Q: How does a small helical binder grip a surface where nonpolar side chains lie among acids, bases and hydroxyl groups? It has to cover the greasy parts without stranding polar groups away from water. The target is a DUF493 domain-containing protein, and the minibinder has 72 residues.

Target sequence: MEEKKINKKIEFTDIPEGTSTDIYANLKEKLESVEKFPGVYNFKFIITGGREKIDELRTILPYDEFIEQPSKTGKYVSITVKKQMQNADEVIAIYKSAGNISGIMTL

Starting binder: SNPFKKAYSQGYSPYERKVLYIFMGIYYAYKKRPHKKEEIEKYFLKRLEVVRDFYLSIYSFLFSVYKELFLN

Here is the predicted structure of the unmutated complex.
Amino acid sequence: MEEKKINKKIEFTDIPEGTSTDIYANLKEKLESVEKFPGVYNFKFIITGGREKIDELRTILPYDEFIEQPSKTGKYVSITVKKQMQNADEVIAIYKSAGNISGIMTL
Amino acid sequence: SNPFKKAYSQGYSPYERKVLYIFMGIYYAYKKRPHKKEEIEKYFLKRLEVVRDFYLSIYSFLFSVYKELFLN
């Protein structure tokens, strides 16, 4: 009897009946088809919950410049990170780590 | 056919097209699982709020899709 633990994930494209593995497998294929690796990848994270959540993201990306843009109402902050990436697996690792942050989204 | 078909012929930026693709996925998730209406509607509305705040150019279209799916 197997019990699959559902991770708190950034919500990419799926309603919660899939596995987290399926989500990232589809993402890897898309990244490999549309991106050129090695190369600069543009991460865009949407964060609610203020500076604390941005600081959590900073622990994952300690050396990268964050381009912060608050939303019109101030409820959200857009964090853009341009980062040299060697392959799709490195991108996915960052998405997996960021997905553990409560209140984070990607669009 | 789906309401996004005409939207892809507009002159949207790459980021706007990525956002539209995500909403098209939510649209098809609802068509596949209409019994999960309340859950999918909440998911749609949360992202629609982000679009209103960041991507106003596509908000009106996405709100019209929302109304068609959940308020009719």

A: The site spans helices, strands and loops of the target. All structures and outcomes here are computed predictions, and none is a laboratory measurement. Each variant carries replacements in the binder and is compared with the parent, the best design so far.

Q: What does Asp53Glu, in helix 3, do?

A: Predicted affinity increases, and this variant becomes the parent. The starting binder has no reliable placement on the target, whereas Glu53 hydrogen-bonds to the target's Ser71, Thr73 and the backbone of Lys72 and Thr73, and rests against Tyr76. The extra methylene plausibly lets the carboxylate reach this loop's donors.

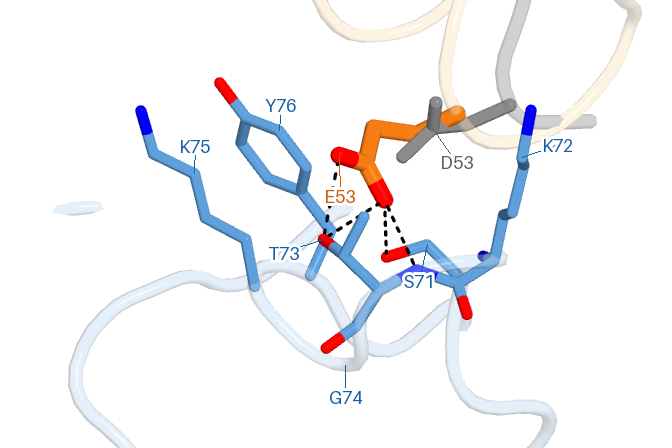
Asp53Glu beside target residues Ser71 to Tyr76, with the old side chain gray, the new one orange and the target's residues blue. Each close-up shows one of several predicted models, with close polar atoms joined by dashes; only those that persist from model to model count as bonds in the text.

Q: And Glu49Ile + Glu53His, on the same helix?

A: Predicted affinity decreases sharply, and the pose becomes uncertain. The parent's Glu49 forms a salt bridge with target Lys75 and a hydrogen bond with Tyr76. Isoleucine can make neither, and Glu53's carboxylate goes too, so either loss could be responsible.

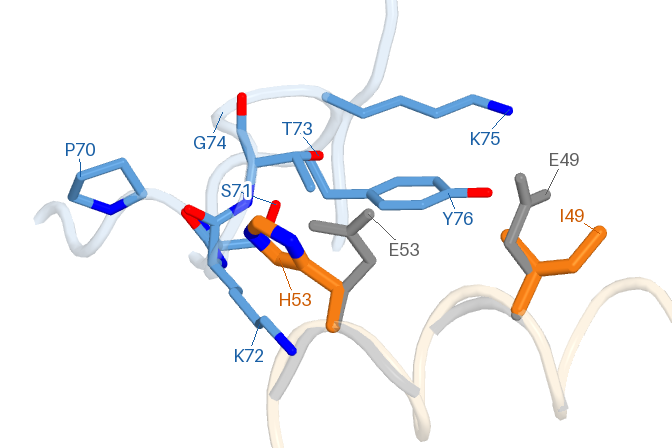
Glu49Ile + Glu53His laid onto the parent's pose, beside target residues Pro70 to Tyr76.

Q: What about Val50Phe?

A: There is a large decrease in predicted affinity. Val50, in helix 3, nestles against the target's Ile46, Tyr76, Met105 and Leu107. Phenylalanine is also nonpolar but may be too bulky, though there is no dependable pose to confirm that.

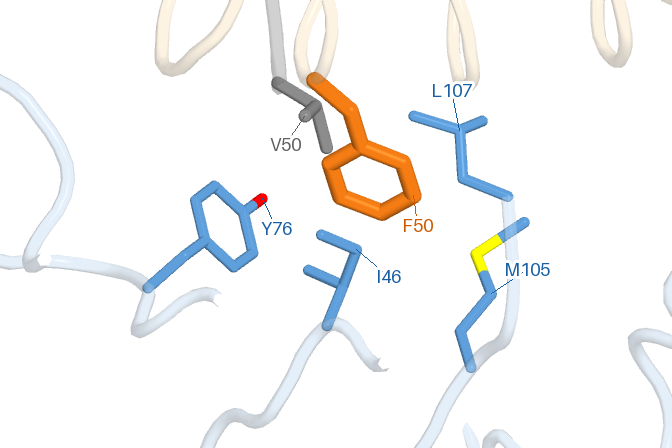
Val50Phe with target Ile46, Tyr76, Met105 and Leu107.

Q: How does Val50Tyr compare?

A: Predicted affinity decreases, though less severely, and the placement is again unsettled. Both rings fall short of valine, suggesting limited room. Why tyrosine costs less is unclear.

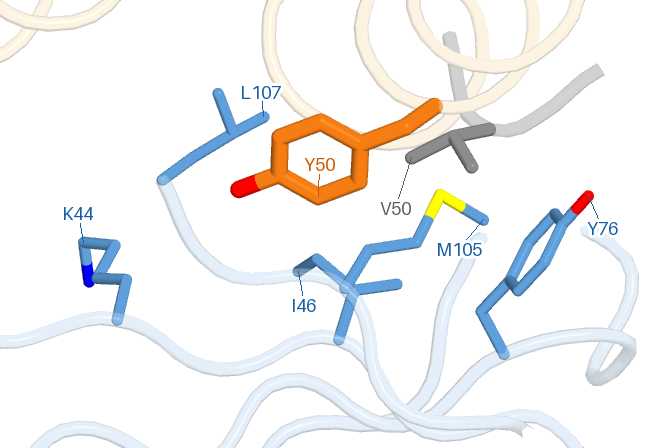
Val50Tyr with target Lys44, Ile46, Tyr76, Met105 and Leu107.

Q: What comes of Ala29Leu + Arg47Met?

A: The pair decreases predicted affinity and leaves no trustworthy pose. In the parent, Ala29 in helix 2 grazes target Ile15, while Arg47 in helix 3 pairs with target Asp14 and leans on Leu107. Methionine cannot keep that salt bridge and leucine adds bulk, but their effects cannot be separated.

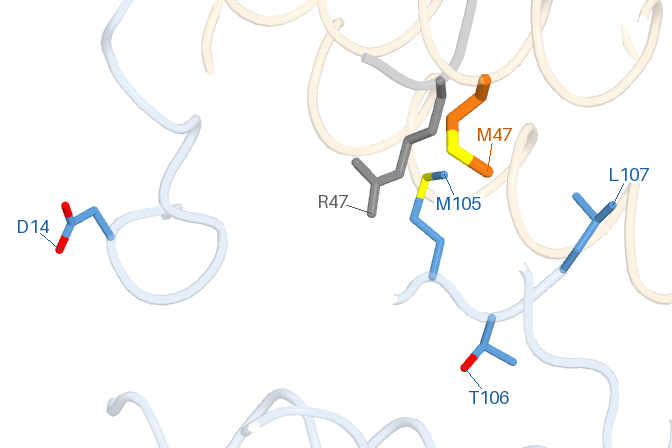
Arg47Met with target Asp14, Met105, Thr106 and Leu107.

Q: And Phe54Asp, at the end of helix 3?

A: Predicted affinity is about unchanged, so the parent keeps Phe54. Its ring covers the target's Ile46, Pro70, Ser71 and Tyr76 to Ser78. In a shifted pose, aspartate instead forms a salt bridge with target Lys44 and a hydrogen bond with Tyr76, which may offset the lost packing.

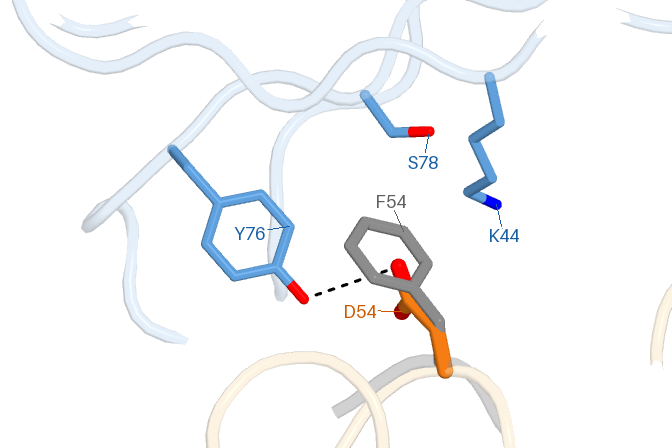
Phe54Asp with target Lys44, Tyr76 and Ser78, the parent laid onto the variant's pose.

Q: What does Met24Glu do in helix 2?

A: It increases predicted affinity and is carried forward. Methionine only brushes target Asn7, while glutamate pairs with target Lys30, a likely source of the gain. The pose also shifts: binder Lys18 meets target Tyr41 and binder Tyr21 meets target Lys30, while binder Glu53 gives up some backbone hydrogen bonding.

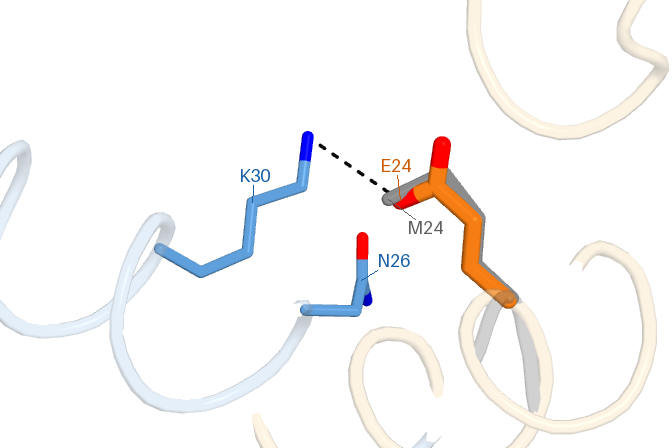
Met24Glu with target Asn26 and Lys30, the parent laid onto the variant's pose.

Q: And Pro14Lys, at the start of that helix?

A: Predicted affinity increases, giving a new parent. Proline has no lasting contact with the target, but lysine reaches the target's Glu35. That pairing of opposite charges probably helps, and binder Tyr43 also settles against target Thr19.

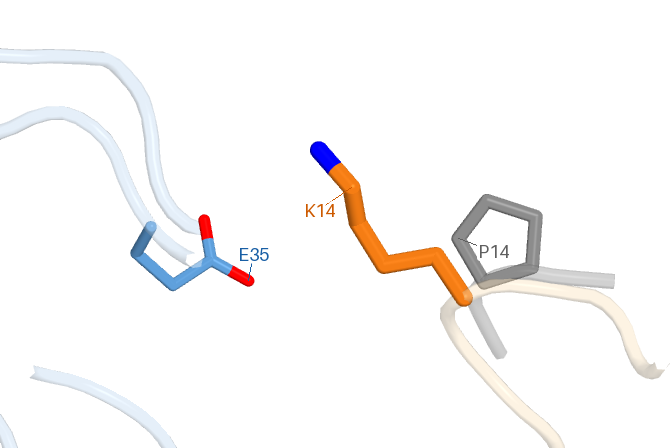
Pro14Lys with target Glu35.

Q: How does Tyr15Glu + Ala29Asp fare?

A: Together they increase predicted affinity, and both helix 2 replacements enter the parent. Glu15 keeps tyrosine's hydrogen bond to target Asn42 but not its packing against Asn42 and Lys44. Asp29, like alanine, lies against target Thr19 and Asp22. It adds a hydrogen bond to the threonine but brings two negative charges close together. This variant alone cannot show which replacement helps.

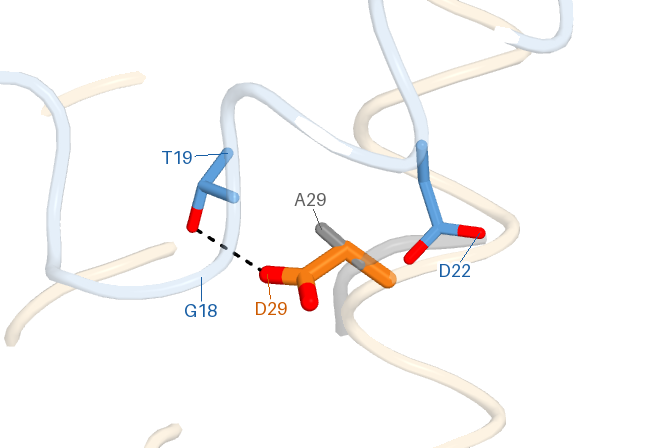
Ala29Asp with target Gly18, Thr19 and Asp22.

Q: What about Asp29Arg + Glu49Asp?

A: Predicted affinity decreases steeply. Arg29 leaves target Thr19 and Asp22 for Phe12, while the shorter Asp49 still bonds to target Lys75 and Tyr76. Binder Tyr21 and Glu24 also lose hydrogen bonds to target Asn26. That hints at arginine disturbing helix 2, without clearing the other replacement.

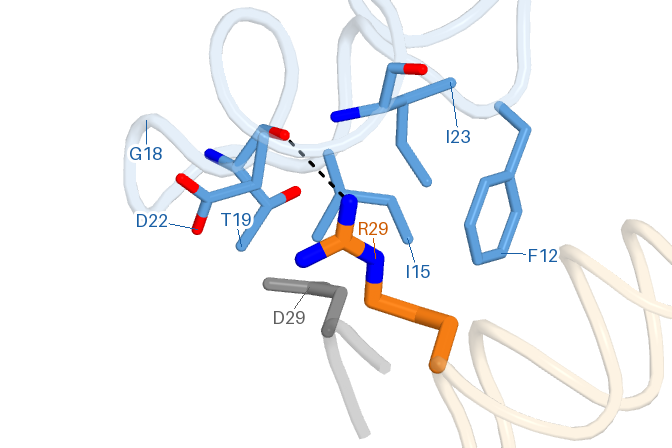
Asp29Arg with target Phe12, Ile15, Thr19, Asp22 and Ile23.

Q: And Gly25His + Ile26Val, midway along helix 2?

A: A large decrease in predicted affinity follows. Gly25 skims the target helix at Asp22, Ile23 and Asn26, and binder Ile26 rests on target Ile23. In the variant the pose moves, histidine only grazes target Phe12 and Thr13, and valine has no steady partner. Histidine may be too large, valine too short, or both.

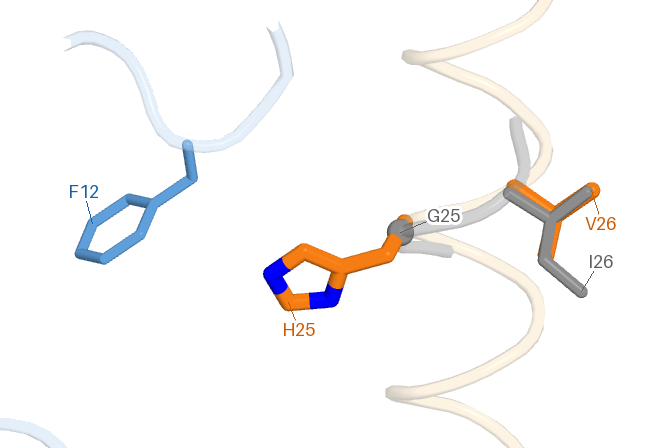
Gly25His + Ile26Val with target Phe12, the parent laid onto the variant's pose.

Q: What does Tyr12Phe change?

A: Predicted affinity stays about level, and Tyr12 remains. Neither ring at this binder loop position keeps contact with the target, so the hydroxyl seems to matter little.

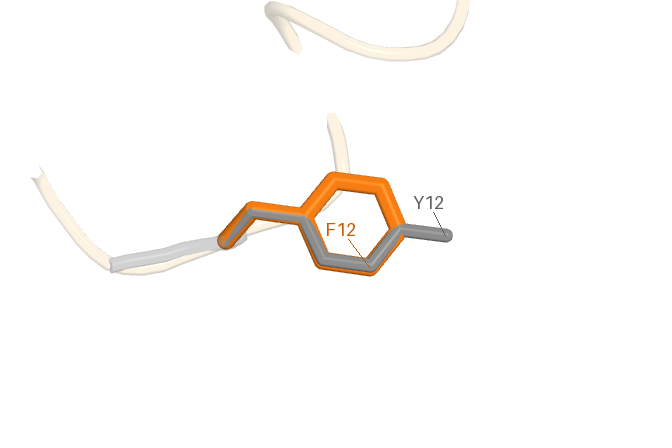
Tyr12Phe, with no target residue near enough to draw.

Q: And Asp29Pro?

A: It greatly decreases predicted affinity. Proline still touches target Thr19 and Asp22 but loses the hydrogen bond to the threonine. Lacking a backbone NH, it may also distort helix 2, which would fit binder Glu24 and Ile26 losing contact with target Asn26 and Ile23, respectively.

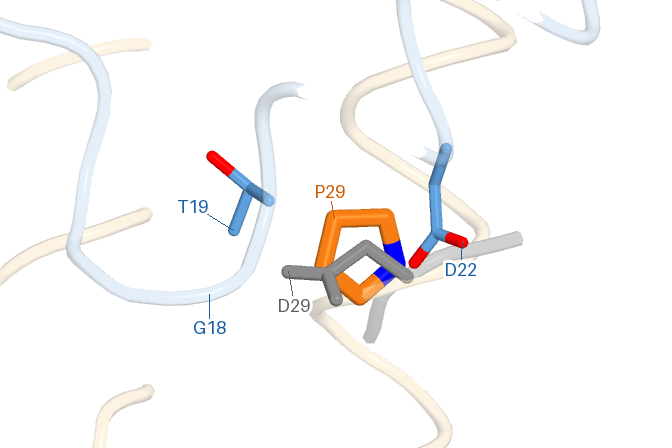
Asp29Pro with target Gly18, Thr19 and Asp22.

Q: What happens with Tyr43His + Val50Arg, in helix 3?

A: Predicted affinity decreases by a wide margin. Tyr43 spans the target's Ile15, Pro16, Thr19 and Ile23, whereas histidine meets Phe12, Asp14 and Pro16. Arg50 loses valine's contact with target Leu107 and brings a long, charged side chain to a nonpolar patch. Either replacement could be costly.

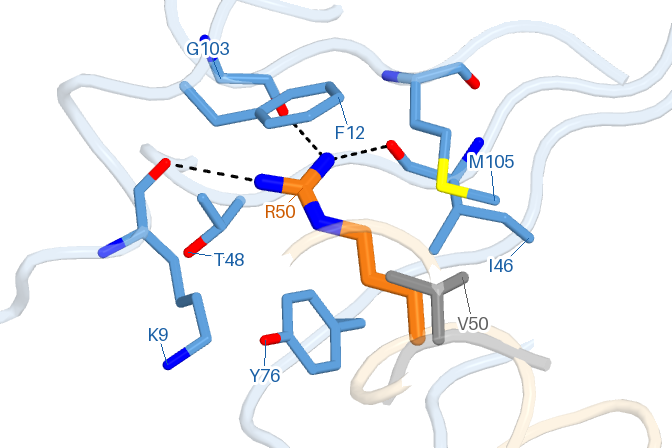
Val50Arg with target residues including Phe12, Ile46, Tyr76 and Met105.

Q: How about Glu24Thr?

A: The decrease in predicted affinity is large. Glutamate hydrogen-bonds to target Asn26 and pairs with Lys30, while the short, neutral threonine holds on to neither. Since methionine also ranks below glutamate, length alone seems insufficient without the negative charge.

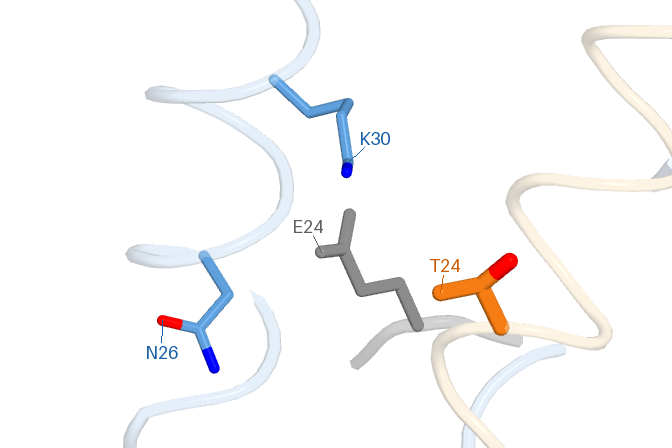
Glu24Thr with target Asn26 and Lys30.

Q: And Asp29Ala?

A: Predicted affinity increases, and this becomes the parent. Alanine gives up the hydrogen bond to target Thr19 but still fits against Thr19 and Asp22, and binder Arg33 regains a salt bridge to that aspartate. Relief of charge repulsion is the likely reason. The variant also differs from the earlier Pro14Lys parent only by Tyr15Glu, so that replacement helps by itself, although its contacts do not show why.

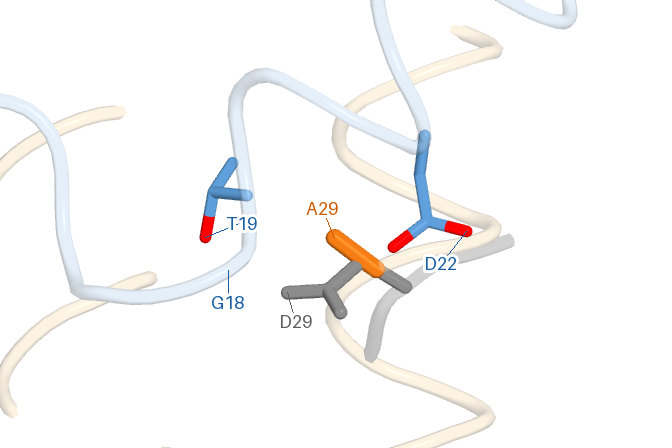
Asp29Ala with target Gly18, Thr19 and Asp22.

Q: What does Lys32Ala do, at the end of helix 2?

A: It decreases predicted affinity, so Lys32 stays. Lysine lies along target Asp22 and forms a salt bridge with it, while alanine hardly reaches it. This acid appears to prefer positive neighbors.

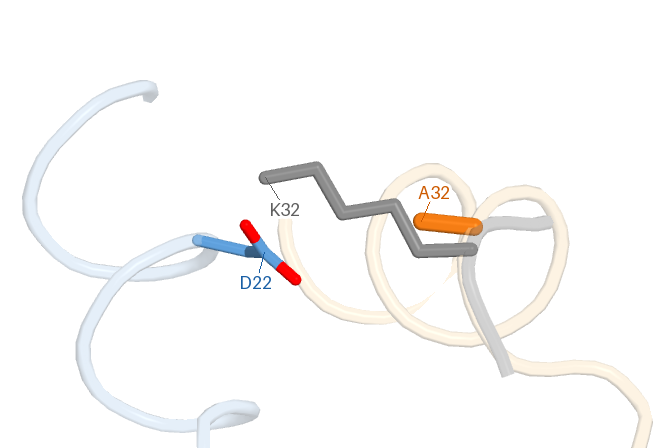
Lys32Ala with target Asp22.

Q: Which design comes out best overall?

A: The one carrying Pro14Lys + Tyr15Glu + Met24Glu + Asp53Glu. Its predicted affinity is far above the starting binder's, and its interface is modelled with confidence.

Its sequence: SNPFKKAYSQGYSKEERKVLYIFEGIYYAYKKRPHKKEEIEKYFLKRLEVVREFYLSIYSFLFSVYKELFLN

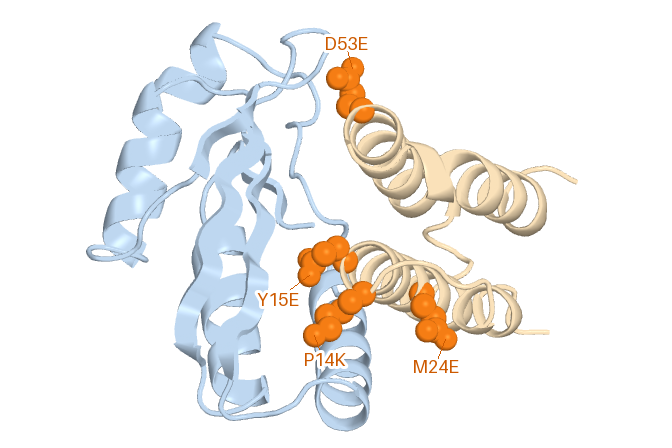
The whole final complex, with the target pale blue, the binder pale orange and side chains that differ from the start as orange spheres.

Q: So what does this target want from a binder?

A: The predictions favor two helices that combine close nonpolar packing with matched charges. On helix 3, compact Val50 suits the target's Ile46, Tyr76, Met105 and Leu107 patch, while binder Tyr43 covers target Ile15 and Pro16. Glutamates at binder positions 49 and 53 engage the target loop from Ser71 to Tyr76. Position 54 accepts either phenylalanine or aspartate.

On helix 2, they favor Lys14 facing target Glu35, Glu15 facing target Asn42, Glu24 facing target Lys30, and Lys32 facing target Asp22, with a small, neutral alanine at 29.

They disfavor aromatic rings at 50, the shorter acid at 53, methionine or threonine at 24, proline or aspartate at 29, and trimming Lys32. With less certainty, because the evidence comes from paired replacements, they also favor leaving Gly25, Ile26, Tyr43, Arg47 and Glu49 of the binder intact.